# An antibody Fv against a BlaI/MecI/CopY family regulator

An aspartate near the end of a helix is the most distinctive residue of this site, since two heavy-chain loops meet on it and one pairs with its backbone. It belongs to the target, a BlaI/MecI/CopY family transcriptional regulator.

Target sequence: MISCDYSIFYMLFETDIYIMTGFKFDPAKEGLRKTLREYEELALRYLWSIGEEGAGSGKAWREVNEDLGAEKTISRASVIFFLNRMVDQGVLGFRDATGKGGHHRIYYPLMDERGYKKYVLKTIIDSMMRDFPEEAKETLLEF

Starting Fv: VH: QVQLVQSGAEVKKPGASVKVSCKAFGYTFTGFLLHWVRQAPGQGLEWVGWIQPVLDVTNYAQKFQGRVTMTRDTSISTAYMELSRLRSDDTAVYYCARLGLNQPLEHIWGQGTMVTVSS VL: DIQMTQSPSSVSASVGDRVTIACRASESISSYLNWYQQRPGKAPQLLIYAASNLYSGVPSRFSGSGSGTDFTLTINSLQPEDFATYYCQQAQSYRLTFGGGTKLEIK

Folding the sequences together gives this model.
């Protein structure tokens, strides 16, 4: 058996899951952690707080690390990967900015927190309706 | 298995409109942007726009502003692209696609819909 | 919109040859560039994402390089299935644009 660092294996395995499924849903987690890791939630909350002004990956990365506290840190590469995944899902948009530092993406939310919650719910319900239409319809009518 | 299935070929006269459908199978339609790309015979690829299916938010290439409308019906996992005031240079194969922007998201392309505009 | 210029527009080559295709952006796109292969009558297929990353299942004879405005796709040791049209595509802007294509033909 080839020995692998569990943290490296976990990160690679988690990335493959997101690539194949679009997003991960864990009903055992509370709140937005159902679909977002801690640093991912912090990134989105920051972007929601600044709205259409948006932010580059560097600023988002710094804000996330400030909020993670002294014992945790996340790489800029991980934040960039997350931001671009959110672009592919249509949760974030981006625009070009050119300045003294060269070309940068400015990420901004396409939806607020309420919109994100509805996006998650709609996506899960549509998935269930696709595969279990009768059971999903009956269950939803009971609410 | 994951796929995008498009409506059949269309023949139209100049000035008419065409509406192409694209139905998603095997993945959660509302979870991703859907792009439309066209290719005139013997020519390269040209991006038309995208739609965000949950928000019904769209972004169109400048060339198509005012002539293209992208819509969807999430209850049947289907997107639509309507192109109006057709001209002969709109003759092309129109693809719907789920694309990743600099990420290894699985790219899914529809089979294409030939739209022919002729007098 | 960001213009993408591909060269050459066509190239004739033999099995086993090494081919290089260039793509230039009208303004810096960092590394936000994808390469696609399209066979006649088929939809395009992703080869390279983010300028240099090989997409899953793509043979290692394909490679990409570059950043900013100048990018290159290289195919080492051409195989019969590699004769197709190749496109670059930028994603720096939401308004995606493609290069004009490079047709790779058997000599």
């Amino acid at each position: 058996m080839i020995s692998c660092d569990y943290s490296i294996f976990y990160m690679l395995f988690e990335t493959d899951i997101y690539i194949m499924t679009g997003f991960k849903f864990d009903p055992a987690k509370e709140g937005l952690r159902k679909t977002l890791r801690e640093y991912e939630e912090l990134a989105l909350r920051y972007l929601w707080s600044i709205g259409e002004e948006g932010a580059g990956s560097g600023k988002a990365w710094r804000e996330v690390n400030e909020d993670l506290g002294a014992e945790k840190t996340i790489s800029r590469a991980s934040v960039i990967f997350f931001l671009n995944r959110m672009v592919d899902q249509g949760v974030l948009g981006f625009r070009d900015a050119t300045g003294k530092g060269g070309h940068h993406r400015i990420y901004y939310p396409l939806m607020d927190e309420r919109g994100y919650k509805k996006y998650v719910l709609k996506t899960i319900i549509d998935s269930m309706m696709r595969d279990f239409p009768e059971e999903a319809k009956e269950t939803l009518l009971e609410f | 298995q994951v796929q995008l299935v498009q409506s059949g070929a269309e023949v139209k006269k100049p000035g008419a409109s065409v509406k192409v459908s694209c139905k998603a199978f095997g993945y959660t339609f509302t979870g991703f942007l859907l792009h439309w790309v066209r290719q005139a015979p013997g020519q390269g690829l040209e991006w038309v726009g995208w739609i965000q299916p949950v928000l019904d938010v769209t972004n169109y290439a400048q060339k198509f502003q005012g002539r293209v409308t992208m819509t969807r019906d999430t209850s049947i996992s289907t997107a639509y692209m309507e192109l109006s005031r057709l001209r002969s240079d709109d003759t092309a194969v129109y693809y719907c696609a789920r694309l990743g922007l600099n990420q290894p998201l699985e790219h899914i392309w529809g089979q294409g819909t030939m739209v022919t505009v002729s007098s | 919109d960001i213009q993408m210029t591909q060269s050459p527009s066509s190239v004739s080559a033999s099995v086993g040859d090494r081919v290089t295709i260039a793509c230039r952006a009208s303004e810096s796109i960092s590394s936000y560039l994808n390469w696609y292969q399209q066979r006649p009558g088929k939809a395009p297929q992703l080869l390279i994402y983010a300028a240099s990353n090989l997409y899953s299942g793509v043979p290692s004879r394909f490679s990409g390089s570059g950043s900013g405005t100048d990018f290159t796709l290289t195919i080492n040791s051409l195989q019969p299935e590699d004769f197709a049209t190749y496109y670059c595509q930028q994603a720096q802007s939401y308004r995606l644009t493609f290069g004009g294509g490079t047709k790779l033909e058997i000599k």

All structures here are modeled, and the effects on binding are computed estimates that no experiment has tested. Numbering is sequential along each chain. Binder residues carry VH or VL, and residues without a prefix are the target's.

## CDR-H3 beside D88

On this prediction, VH L105->H would weaken binding relative to the starting design, our initial running best. The leucine rests against D88, the aspartate where the loops meet. The histidine variant cannot be placed reliably, so there are no new contacts to explain the loss, and the leucine stays.

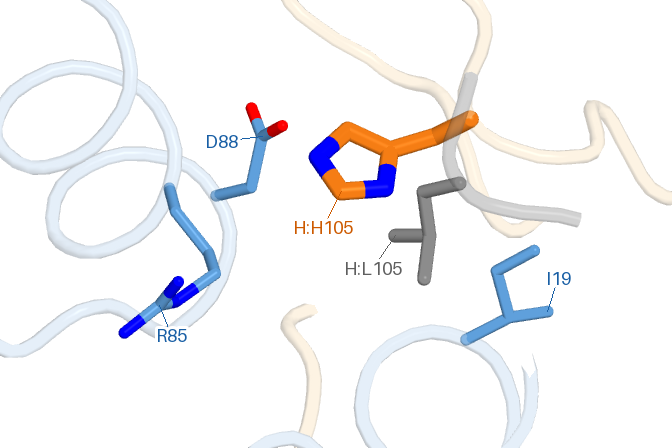
VH L105->H near I19, R85 and D88, with the old side chain gray, the new one orange and target residues blue. Throughout, dashed lines are the polar contacts of just the one model drawn; the discussion ignores those that don't recur across predictions.

The binder with VH L105->N is expected to bind about as avidly as the running best. Asparagine leaves D88 for I19, and the hydrogen bond from framework VH T74 to K122 disappears. Leucine's contact with D88 therefore looks replaceable, but the substitution is not kept.

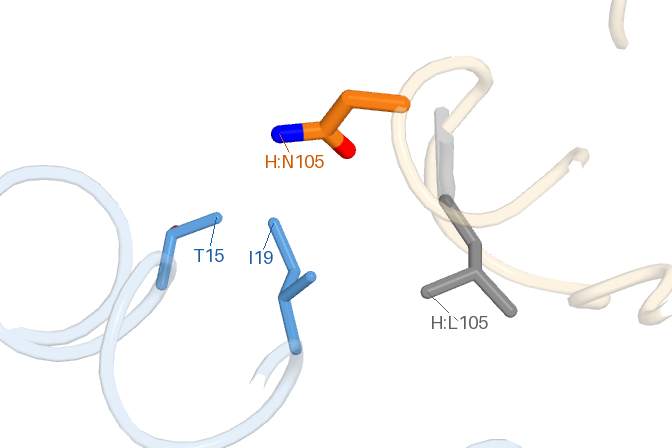
VH L105->N near T15 and I19, with the old binder laid onto the new pose.

Should VH L105->R + VL S28->Y be made, predicted recognition stays much the same. Arginine trades D88 for a salt bridge with D16 and contact with I19, while tyrosine leans on H103 in place of the serine's backbone hydrogen bond. These exchanges may cancel or may each matter little, and neither goes forward.

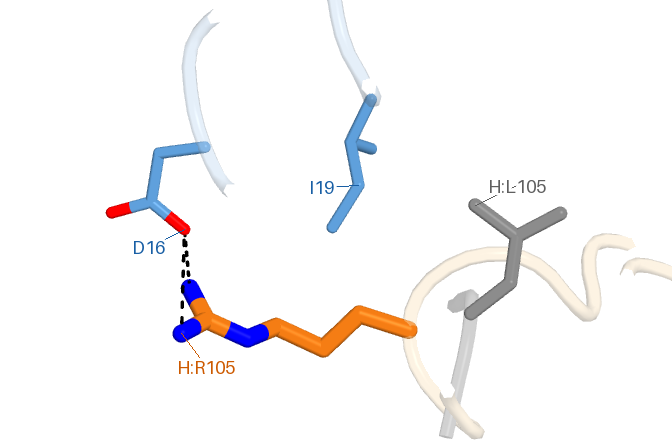
VH L105->R near D16 and I19, with the old binder superposed on the new pose.

## The Y119 helix and the surrounding loops

At first look, VH V54->F seems to help modeled binding a great deal. Valine in CDR-H2 touches Y119 and K122, and phenylalanine keeps both while reaching K118. The ring probably covers more of the nonpolar surface formed by the tyrosine and the two lysine stems. Although VH T30 loses its hydrogen bond to T123, this becomes the running best.

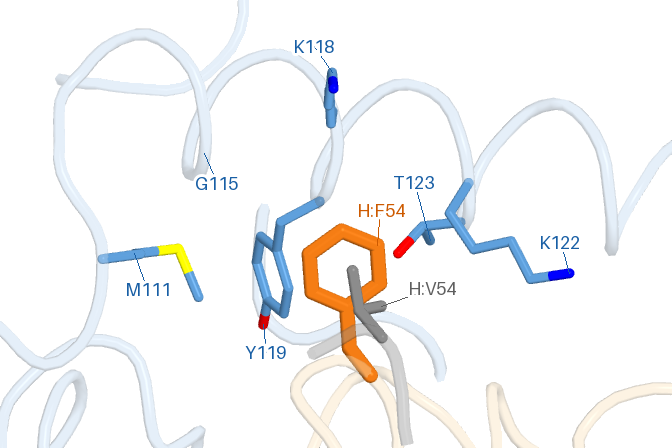
VH V54->F among M111, G115, K118, Y119, K122 and T123.

With VH G31->M + VH L101->Y, interaction with the target is predicted to be favoured. Both positions keep their backbone hydrogen bonds, to Y119 and D88 respectively. Methionine adds packing against G22, F23 and T123 where glycine has no side chain to offer, and tyrosine extends the leucine's F94 contact to V87. Elsewhere, VH T28 gains a hydrogen bond to R130 and VH P104 meets I19, while VH L33 stops packing against D88. Extra buried surface plausibly explains the gain, though I cannot divide the credit. Both substitutions go forward.

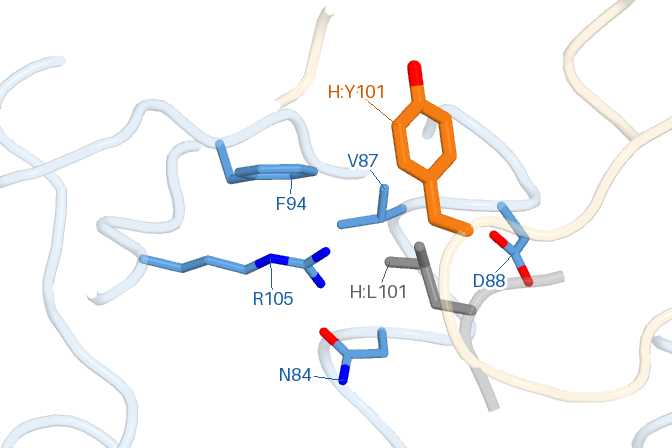
VH L101->Y beside N84, V87, D88, F94 and R105.

On this prediction, VH D56->G + VL R95->P would make binding stronger. Neither position holds a lasting contact with the target, before or after. However, VL Y32 gains a hydrogen bond to N84 and VL S93 settles against D96, while VH P104 leaves I19. Glycine frees a backbone and proline restricts it, so an indirect effect on loop shape is possible. The pair joins the running best.

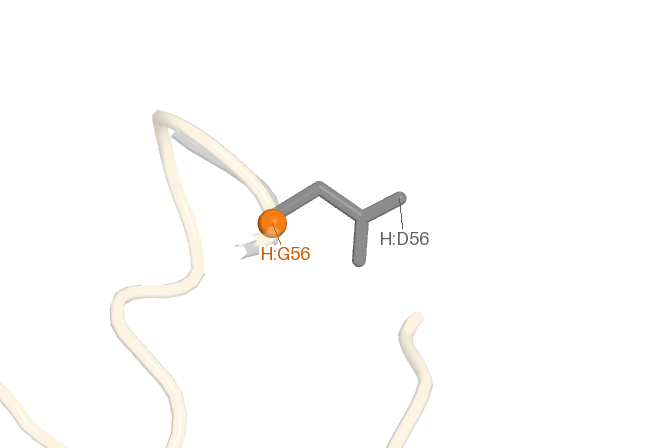
VH D56->G, with no target residue close enough to be drawn.

## CDR-H1 between Q89 and R130

The binder with VH G26->N + VH F32->H should, by computation, bind about as avidly as the running best. Asparagine only grazes R130, as glycine does. Phenylalanine lies against Q89, whereas histidine merely brushes D88 and Q89. Hydrogen bonds from VH T28 to R130 and VL S93 to D96 are lost at no evident net cost. The running best stands.

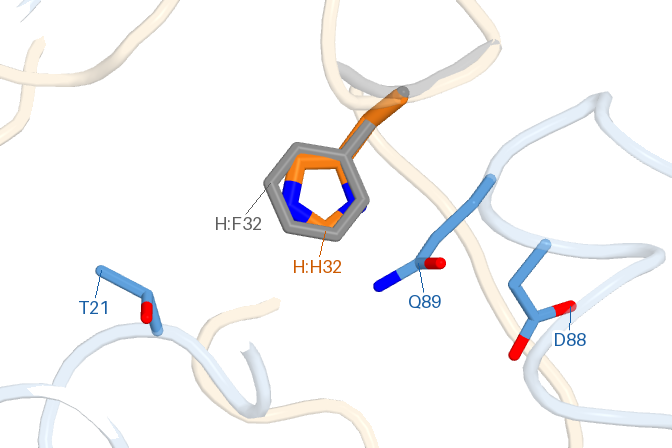
VH F32->H near T21, D88 and Q89.

Should VH Y27->W + VH F32->H be made, recognition is expected to continue essentially unaltered. Tryptophan retains the tyrosine's backbone hydrogen bond to R130, which presumably depends little on the ring. Histidine again loosens the Q89 contact, and the same two hydrogen bonds disappear elsewhere. This pair is also set aside.

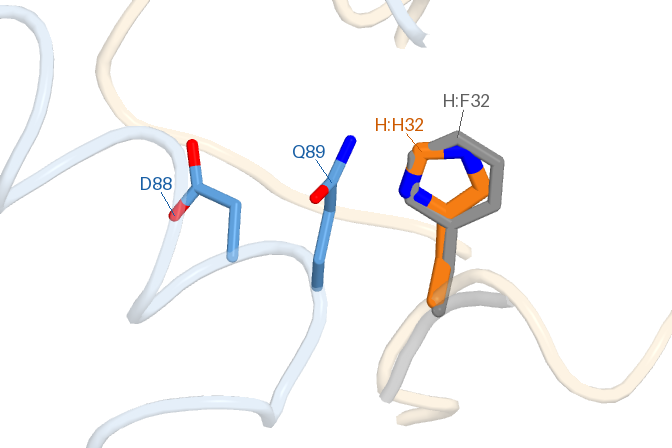
VH F32->H beside D88 and Q89.

## CDR-L3 on the F94 strand

A quick reading of VL S93->R + VL Y94->T is that it hurts predicted binding. Arginine turns the serine's hydrogen bond with D96 into a salt bridge, but threonine gives up the tyrosine's packing against F94. VH Q103 picks up N84, while VL Y32 loses its bond to that residue, VL Q92 leaves H103, and VL E27 approaches the like-charged D96. Lost aromatic contact and charge repulsion may outweigh the salt bridge, though neither substitution is tested alone. Both are dropped.

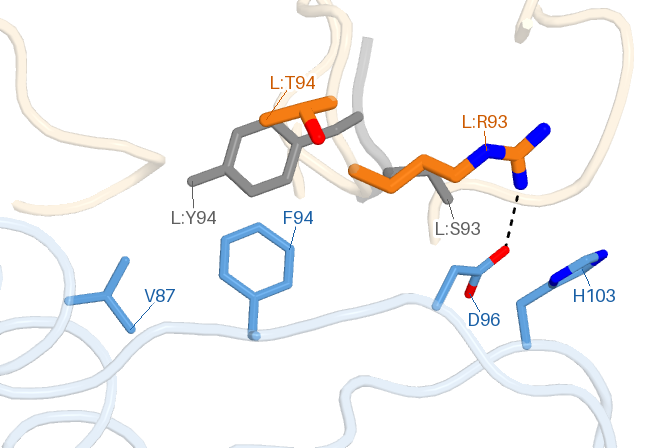
VL S93->R + VL Y94->T near V87, F94, D96 and H103.

## The helix face around K122

Under VH F54->V, the modeled interaction is strongly disfavoured. Valine holds only Y119, giving up the ring's contacts with K118 and K122. VH L55 also leaves L110, VH T28 loses its bond to R130, and VL E27 nears D96. This reversal supports the value of a large ring here in a second background, and phenylalanine stays.

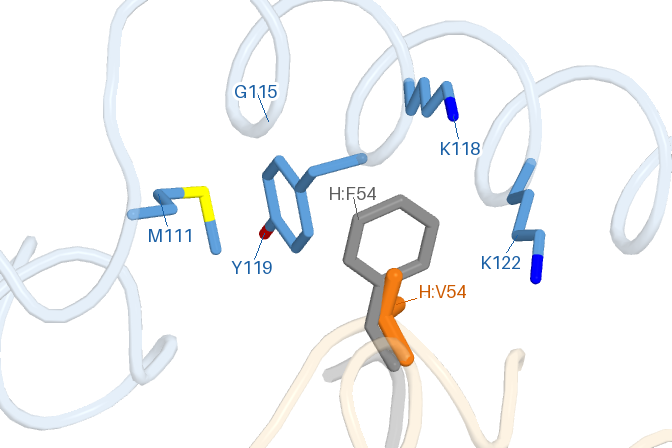
VH F54->V among M111, G115, K118, Y119 and K122.

On this prediction, VH T28->H + VH T30->K would make binding much weaker. Histidine keeps T123 and adds S127 but forfeits the threonine's hydrogen bond to R130. Where VH T30 sits against K122, lysine brings a second positive charge close, although it also forms a salt bridge with D126. I suspect the repulsion, since other designs lose the R130 bond without penalty, but the pair does not isolate it. Both threonines remain.

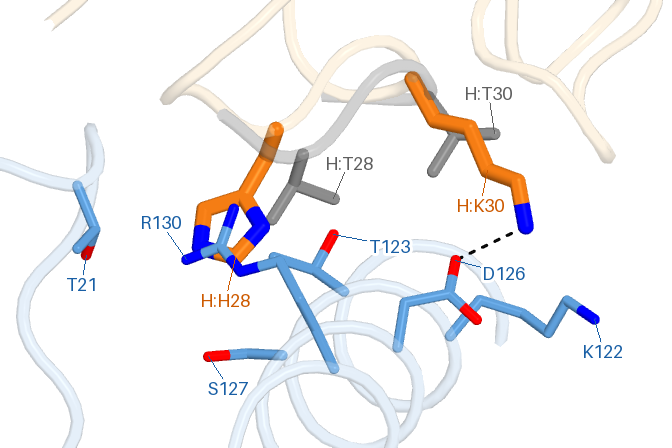
VH T28->H + VH T30->K near K122, T123, D126, S127 and R130.

The binder with VH T28->I + VH Q103->M is predicted to bind about as avidly as the running best. Isoleucine loses the R130 bond but spreads over T123, D126 and S127. In CDR-H3, methionine gives up the glutamine's hydrogen bond to the F81 backbone, keeps touching F81 and R85, and adds N84 and D88. The bonds from VH Y27 to R130 and VL S93 to D96 also go. Broader packing may offset the lost polar contacts, and neither substitution is retained.

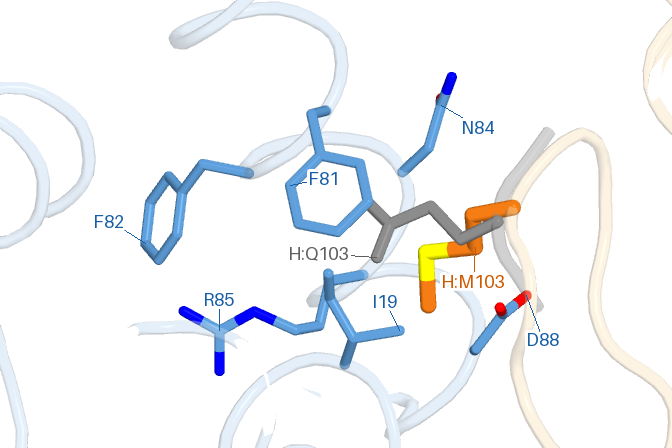
VH Q103->M beside I19, F81, F82, N84, R85 and D88.

## The D88 helix end and the T21 loop

Should VH Q52->F be made, computed recognition deteriorates sharply. Glutamine lies on G90 and hydrogen bonds to the backbone of Q89. Phenylalanine touches Q89, G90, M111 and Y119 but cannot make that bond, and VH F54 takes over M111 from VH L55. The ring probably leaves a backbone polar group without a partner and may crowd its neighbours. Glutamine stays.

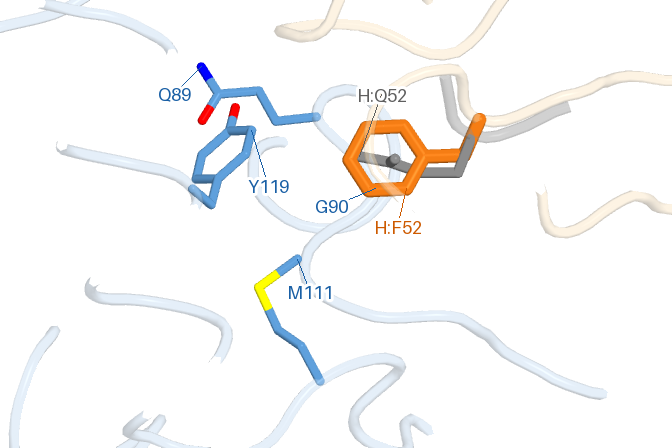
VH Q52->F among Q89, G90, M111 and Y119.

At first look, VH E106->Y seems neutral for modeled binding. Glutamate has no persistent target partner, whereas tyrosine lies against T21 and G22 and hydrogen bonds to their backbone. The contacts do not explain why nothing is gained, though ordering and desolvating a loop may carry a cost. The running best is unchanged.

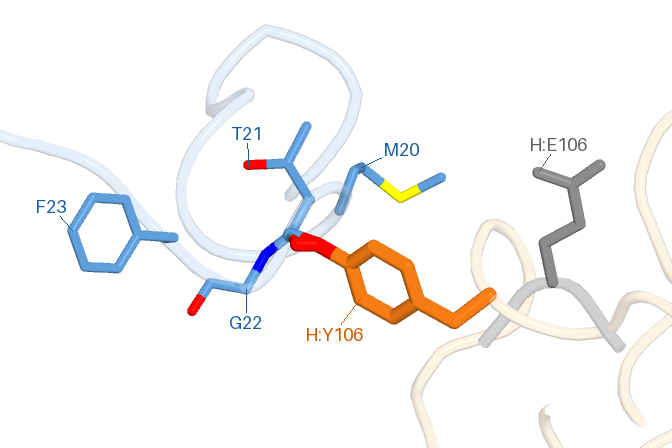
VH E106->Y beside M20, T21, G22 and F23.

Under VH G100->H, the interaction is expected to be largely unaffected. Glycine scarcely reaches D88, while histidine presses against it and forms a hydrogen bond, and VH P104 meets F81. The new bond may only replace one that D88 would make with water. Glycine is retained.

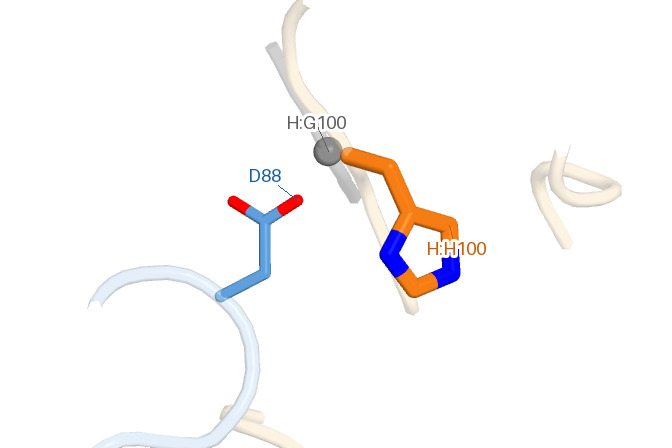
VH G100->H beside D88.

## The whole interface

The best design overall carries VH G31->M + VH V54->F + VH D56->G + VH L101->Y + VL R95->P. It is predicted to bind far better than the start, and its interface is modeled with confidence.

Final Fv: VH: QVQLVQSGAEVKKPGASVKVSCKAFGYTFTMFLLHWVRQAPGQGLEWVGWIQPFLGVTNYAQKFQGRVTMTRDTSISTAYMELSRLRSDDTAVYYCARLGYNQPLEHIWGQGTMVTVSS VL: DIQMTQSPSSVSASVGDRVTIACRASESISSYLNWYQQRPGKAPQLLIYAASNLYSGVPSRFSGSGSGTDFTLTINSLQPEDFATYYCQQAQSYPLTFGGGTKLEIK

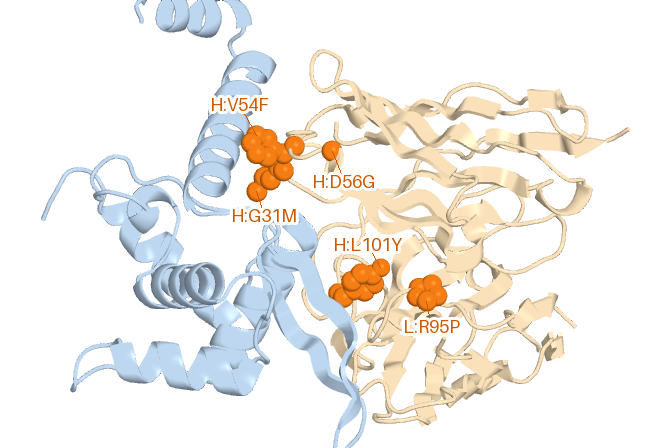
The final complex, with the target pale blue, the binder pale orange and side chains that differ from the start as orange spheres.

The predictions most clearly favor an aromatic ring at VH 54, across K118, Y119 and K122, and a glutamine at VH 52 that can bond to the Q89 backbone. They also favor two pairs: methionine at VH 31 with tyrosine at VH 101, and glycine at VH 56 with proline at VL 95. Of these four, only the methionine shows steady contacts in the final model, with F23, Y119 and T123. Around them, VH L33 pairs with the D88 backbone, small neutral threonines at VH 28 and VH 30 line the K122 helix, and VL Y94 covers F94.

The predictions argue against valine at VH 54, phenylalanine at VH 52 and histidine at VH 105. With less certainty, because the evidence comes from paired substitutions, they discourage placing positive charge beside K122 or removing the ring at VL 94. Extra hydrogen bonds from VH 100 or VH 106 bring no clear predicted benefit.